Interviewer: The target is a DUF302 domain-containing protein from Bacillota: MEMNYELKTDKSFDEAIKSIKEHLEKCKFGVLWELNFKNKLAEKGFEFGRDIQILEVCNPGNAFEVLGKNIEVAYFLPCKIVVYEKDDGMYIGMVRPQKLIELLGDDNLQRIATSIESDLKKAIQDASK

The starting nanobody is: EVQLVESGGGLVQPGGSLRLSCAASGFTFSDYYMSWVRQAPGKGLEWIGEIGYFGGTFYNPSLKSLVTISRDNSKNTLYLQMNSLRAEDTATYYCTASKTFSAFNIGGADYWGQGTTVTVSS

Folding the sequences together gives this model.
């Protein structure tokens, strides 16, 4: 079972970012912070030849519930979504919430982690087409 | 110059409903999260809710059954529908804009309106 979940998309970099933001809103995730690594590295004089965007995203209700059950989840929050270019095209992906929660070994978090992962997988699937 | 102008405030009786509007100009409205925040007399800021670029809504859980936020990107306008109003809903209501989701940083929005006052009184 892979740590990451990602899908290839026929959308351009900018279209993929717009699409994932739209579908995150549908499952009540807002974008707290984002970073374009290619542009940021270029500002520092480093030419990175591939597009990569980091989105830190949060559903406040989910965050409240998981932190209330185990504060150590804070090491894994907020959830991270990546849009990035590989040799064969554009991808949208994430580290799977269920894999992160396995590291804590807290059975009380498995149900909510499964639900969060299901919502984010659907957002990635719908954004990818 | 950026402007956010709230309207629709006023005196309303308990149990009544009110629709506030916020007209935005001077920025690309569709690129911003838009929020409603209120401040009751002598109190701090209270986040009501926020609407994302594509119309996804986020609400303060204590208010979510009483309010509805919507936006019309073609008119650069944000709306707040409030129902079943009570005296504790008396406040100045502010429209805000932010490039990112502002639920955890309500005082740090990029742009603020002047506010519109709602008074709920019998």
């Amino acid at each position: 079972m892979e740590m990451n979940y990602e899908l290839k998309t026929d959308k351009s970099f900018d279209e993929a970012i717009k699409s994932i933001k739209e579908h995150l809103e549908k499952c009540k995730f807002g974008v707290l912070w984002e970073l374009n690594f290619k542009n940021k590295l270029a500002e520092k004089g480093f030419e990175f030849g591939r597009d990569i965007q980091i989105l830190e995203v949060c559903n406040p209700g989910n965050a409240f519930e998981v932190l209330g059950k185990n504060i150590e989840v804070a090491y894994f929050l907020p959830c991270k979504i990546v849009v990035y270019e590989k040799d064969d095209g554009m991808y949208i992906g994430m580290v799977r919430p269920q894999k992160l929660i396995e590291l804590l070994g807290d059975d009380n978090l498995q149900r909510i982690a499964t639900s969060i992962e299901s919502d984010l997988k659907k957002a990635i699937q719908d954004a990818s087409k | 110059e950026v402007q956010l102008v709230e309207s629709g405030g006023g005196l309303v009786q308990p149990g009544g409903s009110l629709r506030l509007s916020c007209a935005a100009s001077g920025f690309t409205f569709s690129d911003y999260y838009m929020s409603w925040v209120r401040q009751a007399p002598g109190k701090g800021l209270e986040w009501i809710g926020e609407i994302g670029y594509f119309g996804g809504t986020f609400y303060n859980p204590s208010l979510k059954s009483l309010v509805t936020i919507s936006r019309d990107n073609s008119k650069n306008t944000l709306y707040l529908q409030m129902n079943s109003l009570r005296a504790e809903d008396t406040a100045t209501y502010y429209c805000t804009a932010s490039k990112t989701f502002s639920a955890f940083n309500i005082g740090g929005a990029d742009y603020w309106g002047q506010g519109t006052t709602v008074t709920v009184s019998s």

Designer: Every structure and outcome here is predicted, and none rests on measurement.

Interviewer: With residues numbered sequentially along each chain, what does the nanobody change Tyr53→Glu in CDR2 do?

Designer: It is predicted to bind better and becomes the best design so far. The tyrosine's contact with target Lys21 goes, while the backbone hydrogen bond to target Glu25 stays. A negative charge may suit the target's nearby lysines, but no new contact explains the gain.

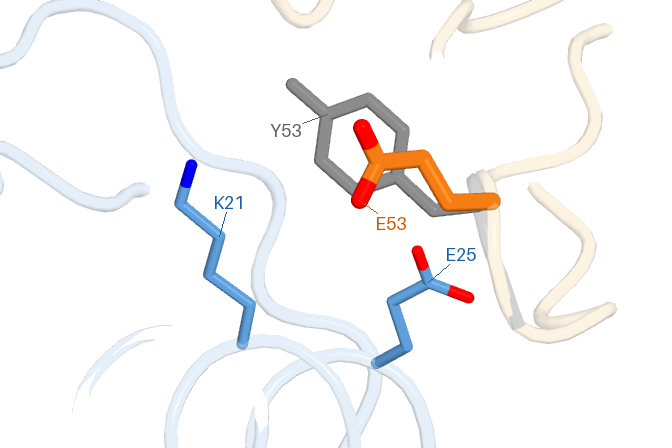
Tyr53→Glu, with the old side chain gray, the new one orange, and target Lys21 and Glu25 blue. These views use one predicted model apiece and draw its polar contacts as dashes; the text counts only contacts that most of the models share.

Interviewer: And Gly56→Ala, in the same loop?

Designer: Predicted binding is weaker, so glycine stays. Alanine keeps the backbone hydrogen bond to target Glu25 and rests against that residue, but binder Phe58 loses touch with target Gly30. The added methyl may nudge the loop.

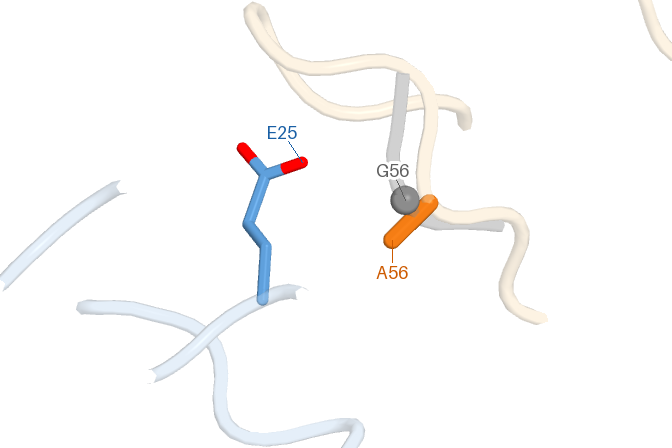
Gly56→Ala beside target Glu25.

Interviewer: What about Tyr33→Asn in CDR1?

Designer: It comes out behind in the prediction. Tyrosine lies against target Gly30 and hydrogen-bonds to the backbone of target Val31. Asparagine, probably too short to do either, only grazes target Glu25. Binder Phe101 also stops nestling against Val31.

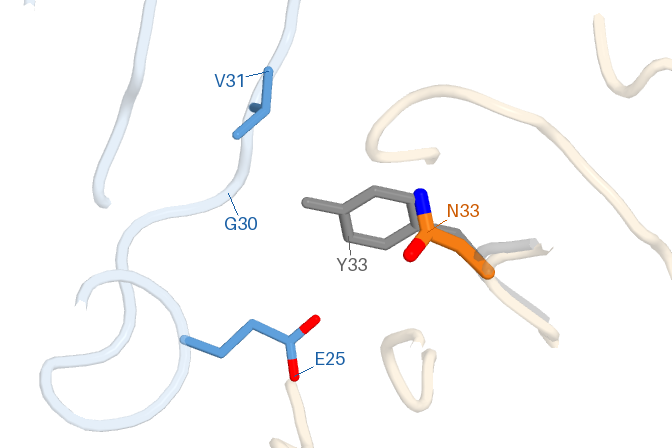
Tyr33→Asn with target Glu25, Gly30 and Val31.

Interviewer: How does Gly56→Ser fare with Phe104→Tyr in CDR3?

Designer: Predicted affinity is far lower. Serine adds a hydrogen bond to target Glu25's backbone, yet binder Phe58 again loses target Gly30. Phe104 touches target Leu32, Cys58 and Pro60, whereas tyrosine keeps only Pro60. A hydroxyl may suit that nonpolar patch poorly, though either change could be responsible.

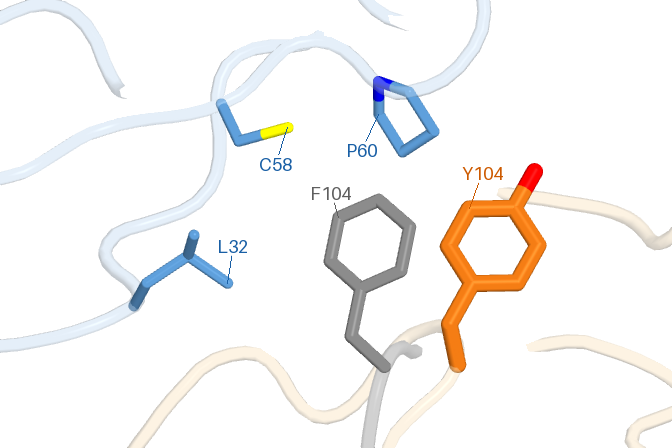
Phe104→Tyr with target Leu32, Cys58 and Pro60.

Interviewer: What comes of combining Gly56→Ala and Phe58→Trp in CDR2 with Phe101→Met and Gly108→Ala in CDR3?

Designer: This is expected to be a stronger binder, and all four changes carry forward. Like phenylalanine, tryptophan touches target Lys28 and Gly30, but it trades target Phe29 for Glu25 and Pro60 and hydrogen-bonds to Lys28's backbone. Methionine keeps the backbone bond to target Val31 and the other contacts, apart from packing against Val31. Ala56 meets Glu25 as before, and Ala108 makes no lasting contact. Tryptophan's larger ring and NH group may offset the cost Ala56 has alone, but its effect is not isolated.

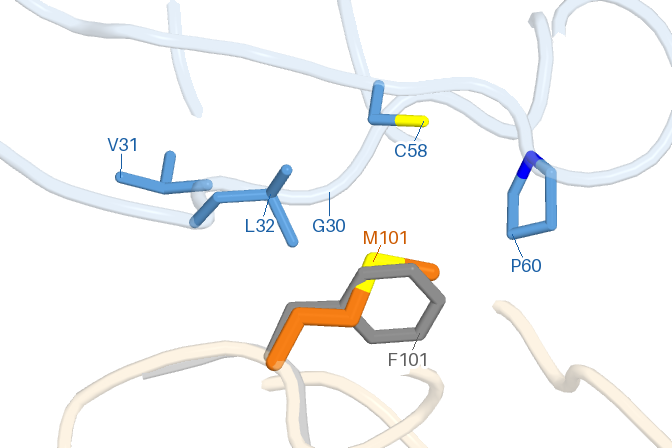
Phe101→Met with target Gly30, Val31, Leu32, Cys58 and Pro60.

Interviewer: What happens with Tyr33→Ile, Phe54→Tyr, Trp58→Gln and Phe104→Ile, spanning all three loops?

Designer: The variant is predicted to bind far worse. It cannot be placed reliably on the target, so its contacts are unknown. It loses three interface rings and alters Phe54, which otherwise lies along the target helix at Lys18, Lys21, Glu22 and Glu25. No single change can be blamed.

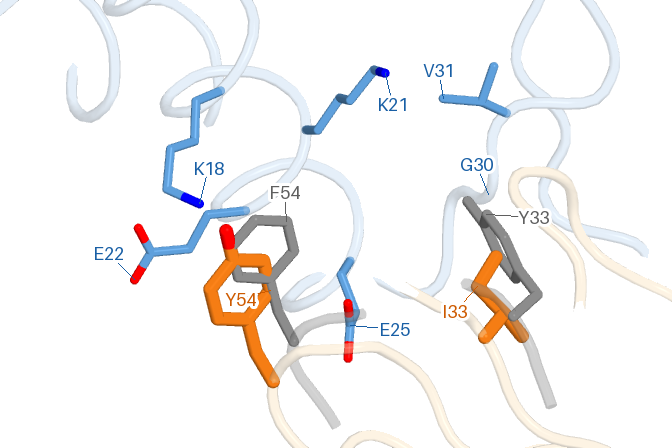
Phe54→Tyr and Tyr33→Ile with target Lys18, Lys21, Glu22, Glu25, Gly30 and Val31.

Interviewer: And Gly52→His with Thr57→Glu, both in CDR2?

Designer: That pair falls far behind in the prediction. Glycine scarcely reaches target Glu25, while histidine presses against it and forms a hydrogen bond. Position 57 keeps its backbone bond to target Lys28, and binder Glu53 gains a salt bridge to target Lys18. However, binder Glu53 and Gly55 lose their backbone bonds to Glu25, suggesting that the loop's grip matters more than the additions.

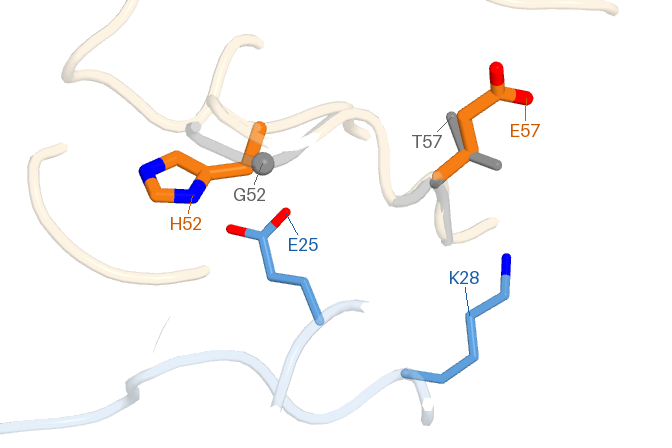
Gly52→His and Thr57→Glu with target Glu25 and Lys28.

Interviewer: What does Glu53→Tyr do alongside Ala56→Ser?

Designer: Predicted binding is much weaker. Tyrosine regains target Lys21 and serine adds a bond to target Glu25's backbone, but binder Trp58 loses contact with Glu25. Undoing the first round's change probably contributes.

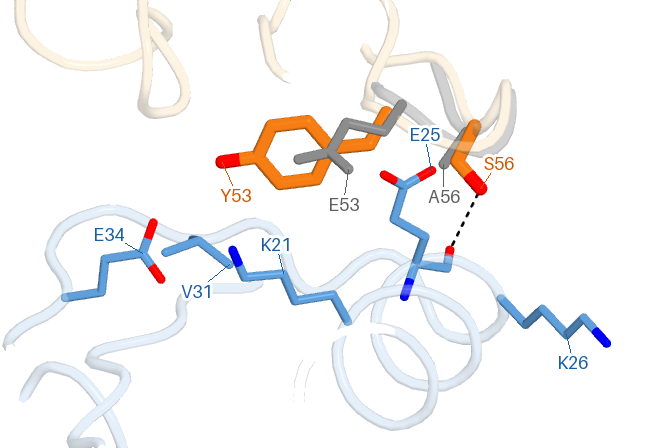
Glu53→Tyr and Ala56→Ser with target residues including Lys21 and Glu25.

Interviewer: How about Gly55→Lys in CDR2 with Met101→Tyr?

Designer: Predicted affinity is lower. Lysine preserves the backbone bond to target Glu25. Tyrosine, like methionine, touches target Gly30, Leu32 and Pro60 and bonds to Val31's backbone. The contacts do not explain the drop.

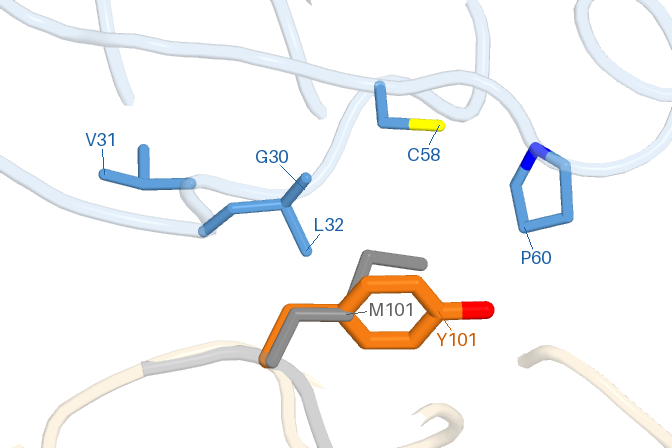
Met101→Tyr with target Gly30, Val31, Leu32, Cys58 and Pro60.

Interviewer: And Ser102→Thr with Ala103→Val, in CDR3?

Designer: They come out ahead in the prediction and join the best design so far. Alanine only brushes target Pro60, whereas valine sits against it, and binder Met101 now leans on target Val31. Position 102 has no steady contact before or after. Fuller nonpolar packing is a plausible cause, though the two changes are not separated.

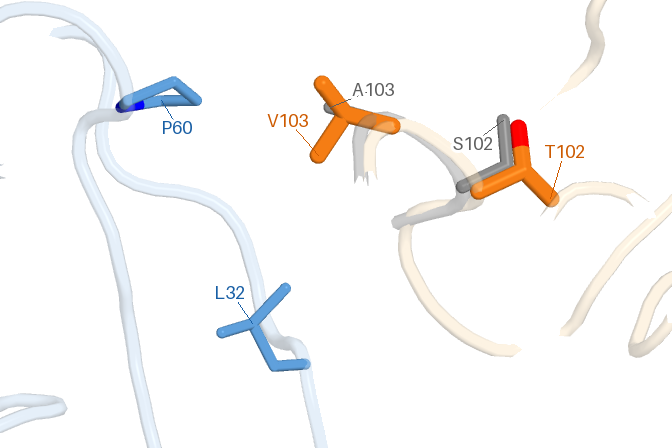
Ala103→Val and Ser102→Thr with target Leu32 and Pro60.

Interviewer: What follows from Ala56→Ser with Met101→Phe?

Designer: The design is predicted to bind worse. Serine again adds its bond to target Glu25's backbone, and phenylalanine matches methionine's contacts, but binder Thr100 loses target Val31. That loss may contribute.

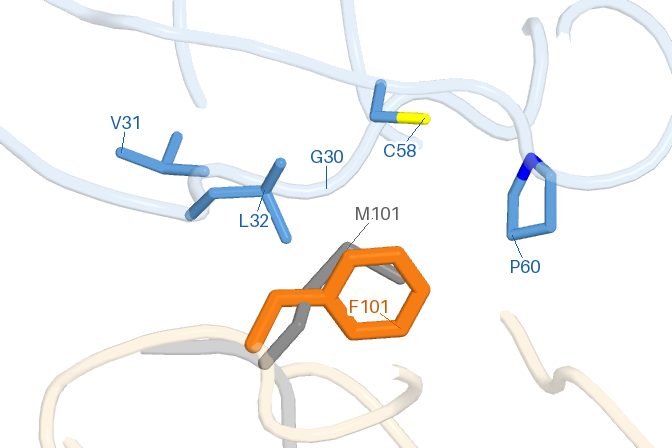
Met101→Phe with target Gly30, Val31, Leu32, Cys58 and Pro60.

Interviewer: How does a round of Tyr33→Phe, Glu53→Phe, Trp58→Tyr and Met101→Phe turn out?

Designer: It is expected to give a much weaker binder. Without its hydroxyl, residue 33 loses the bond to target Val31 and only skims the surface. Tyr58 touches just target Lys28, with no hydrogen bond. Phe53 and Phe101 keep their backbone bonds, but binder residues 100 and 101 no longer rest on Val31. Binder Phe54 also loses target Lys18, and Ala56 its bond to target Glu25, so the damage looks widespread.

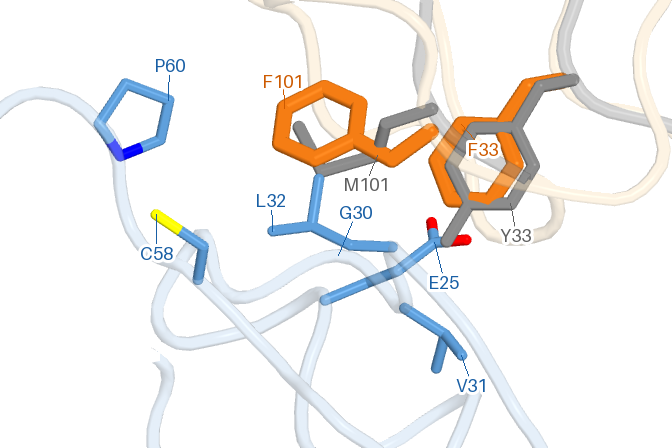
Met101→Phe and Tyr33→Phe with target residues including Gly30, Val31 and Leu32.

Interviewer: What about Glu53→Thr with Trp58→Tyr?

Designer: Predicted binding is far weaker. Threonine keeps the backbone bond to target Glu25 and adds another hydrogen bond to it. Tyrosine still touches target Lys28 and Pro60 but gives up Glu25, Gly30 and the bond to Lys28's backbone. Losing tryptophan's reach, Glu53's charge or both may account for this.

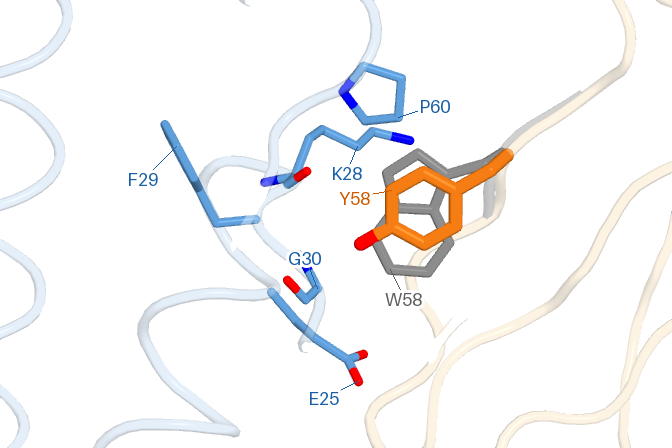
Trp58→Tyr with target Glu25, Lys28, Phe29, Gly30 and Pro60.

Interviewer: And Tyr33→Ala with Gly52→Ala?

Designer: Predicted affinity is much lower. Ala33 loses the tyrosine's hold on target Gly30 and Val31. Ala52 makes fuller contact with target Glu25, while binder Trp58 swaps Glu25 for target Phe29. Binder Glu53 now lies close to Glu25, where like charges may repel.

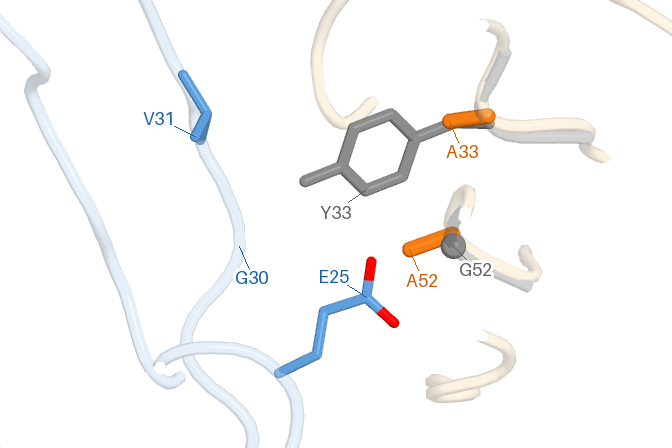
Tyr33→Ala and Gly52→Ala with target Glu25, Gly30 and Val31.

Interviewer: What do Gly52→Gln, Phe54→His, Trp58→Lys and Met101→Tyr do together?

Designer: They come out far behind in the prediction, with no dependable binding arrangement from which to read contacts. Crowding at binder position 52 and more polar replacements for the rings at 54 and 58 are possible causes.

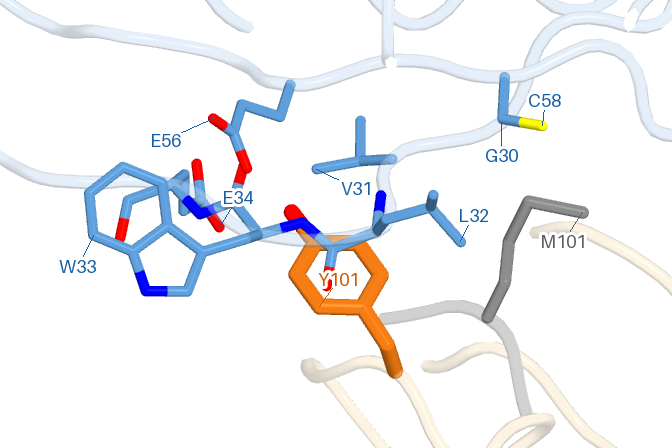
Met101→Tyr, with the variant laid onto the earlier design's pose, beside target residues including Gly30, Val31 and Leu32.

Interviewer: Which design is best overall?

Designer: The one carrying Tyr53→Glu, Gly56→Ala, Phe58→Trp, Phe101→Met, Ser102→Thr, Ala103→Val and Gly108→Ala. It is predicted to bind far better than the start, with a confidently modelled interface.

Its sequence is: EVQLVESGGGLVQPGGSLRLSCAASGFTFSDYYMSWVRQAPGKGLEWIGEIGEFGATWYNPSLKSLVTISRDNSKNTLYLQMNSLRAEDTATYYCTASKTMTVFNIGAADYWGQGTTVTVSS

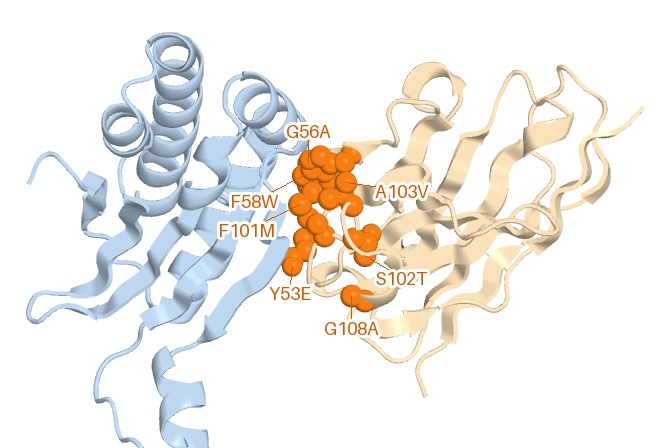
The final complex, with the target pale blue, the binder pale orange and side chains that differ from the start as orange spheres.

Interviewer: What does this target want from a binder?

Designer: The predictions favor a CDR2 backbone that hydrogen-bonds to target Glu25 and Lys28, with glycine at binder position 52 and glutamate over tyrosine at 53. Binder Phe54 covers the helix, and Trp58 supplies a broad ring and a hydrogen bond. Along the target strand, binder Tyr33 and the backbone of Met101 bond to Val31. Nonpolar side chains at binder positions 101, 103 and 104 cover the target patch of Leu32, Cys58 and Pro60.

They disfavor replacing binder Tyr33 or Trp58, enlarging Gly52, or placing serine at 56 or tyrosine at 104, though most of that evidence comes from combined changes. Extra hydrogen bonds to target Glu25 repeatedly accompany lost contacts elsewhere and weaker predicted binding, so the predictions favor preserving the existing fit.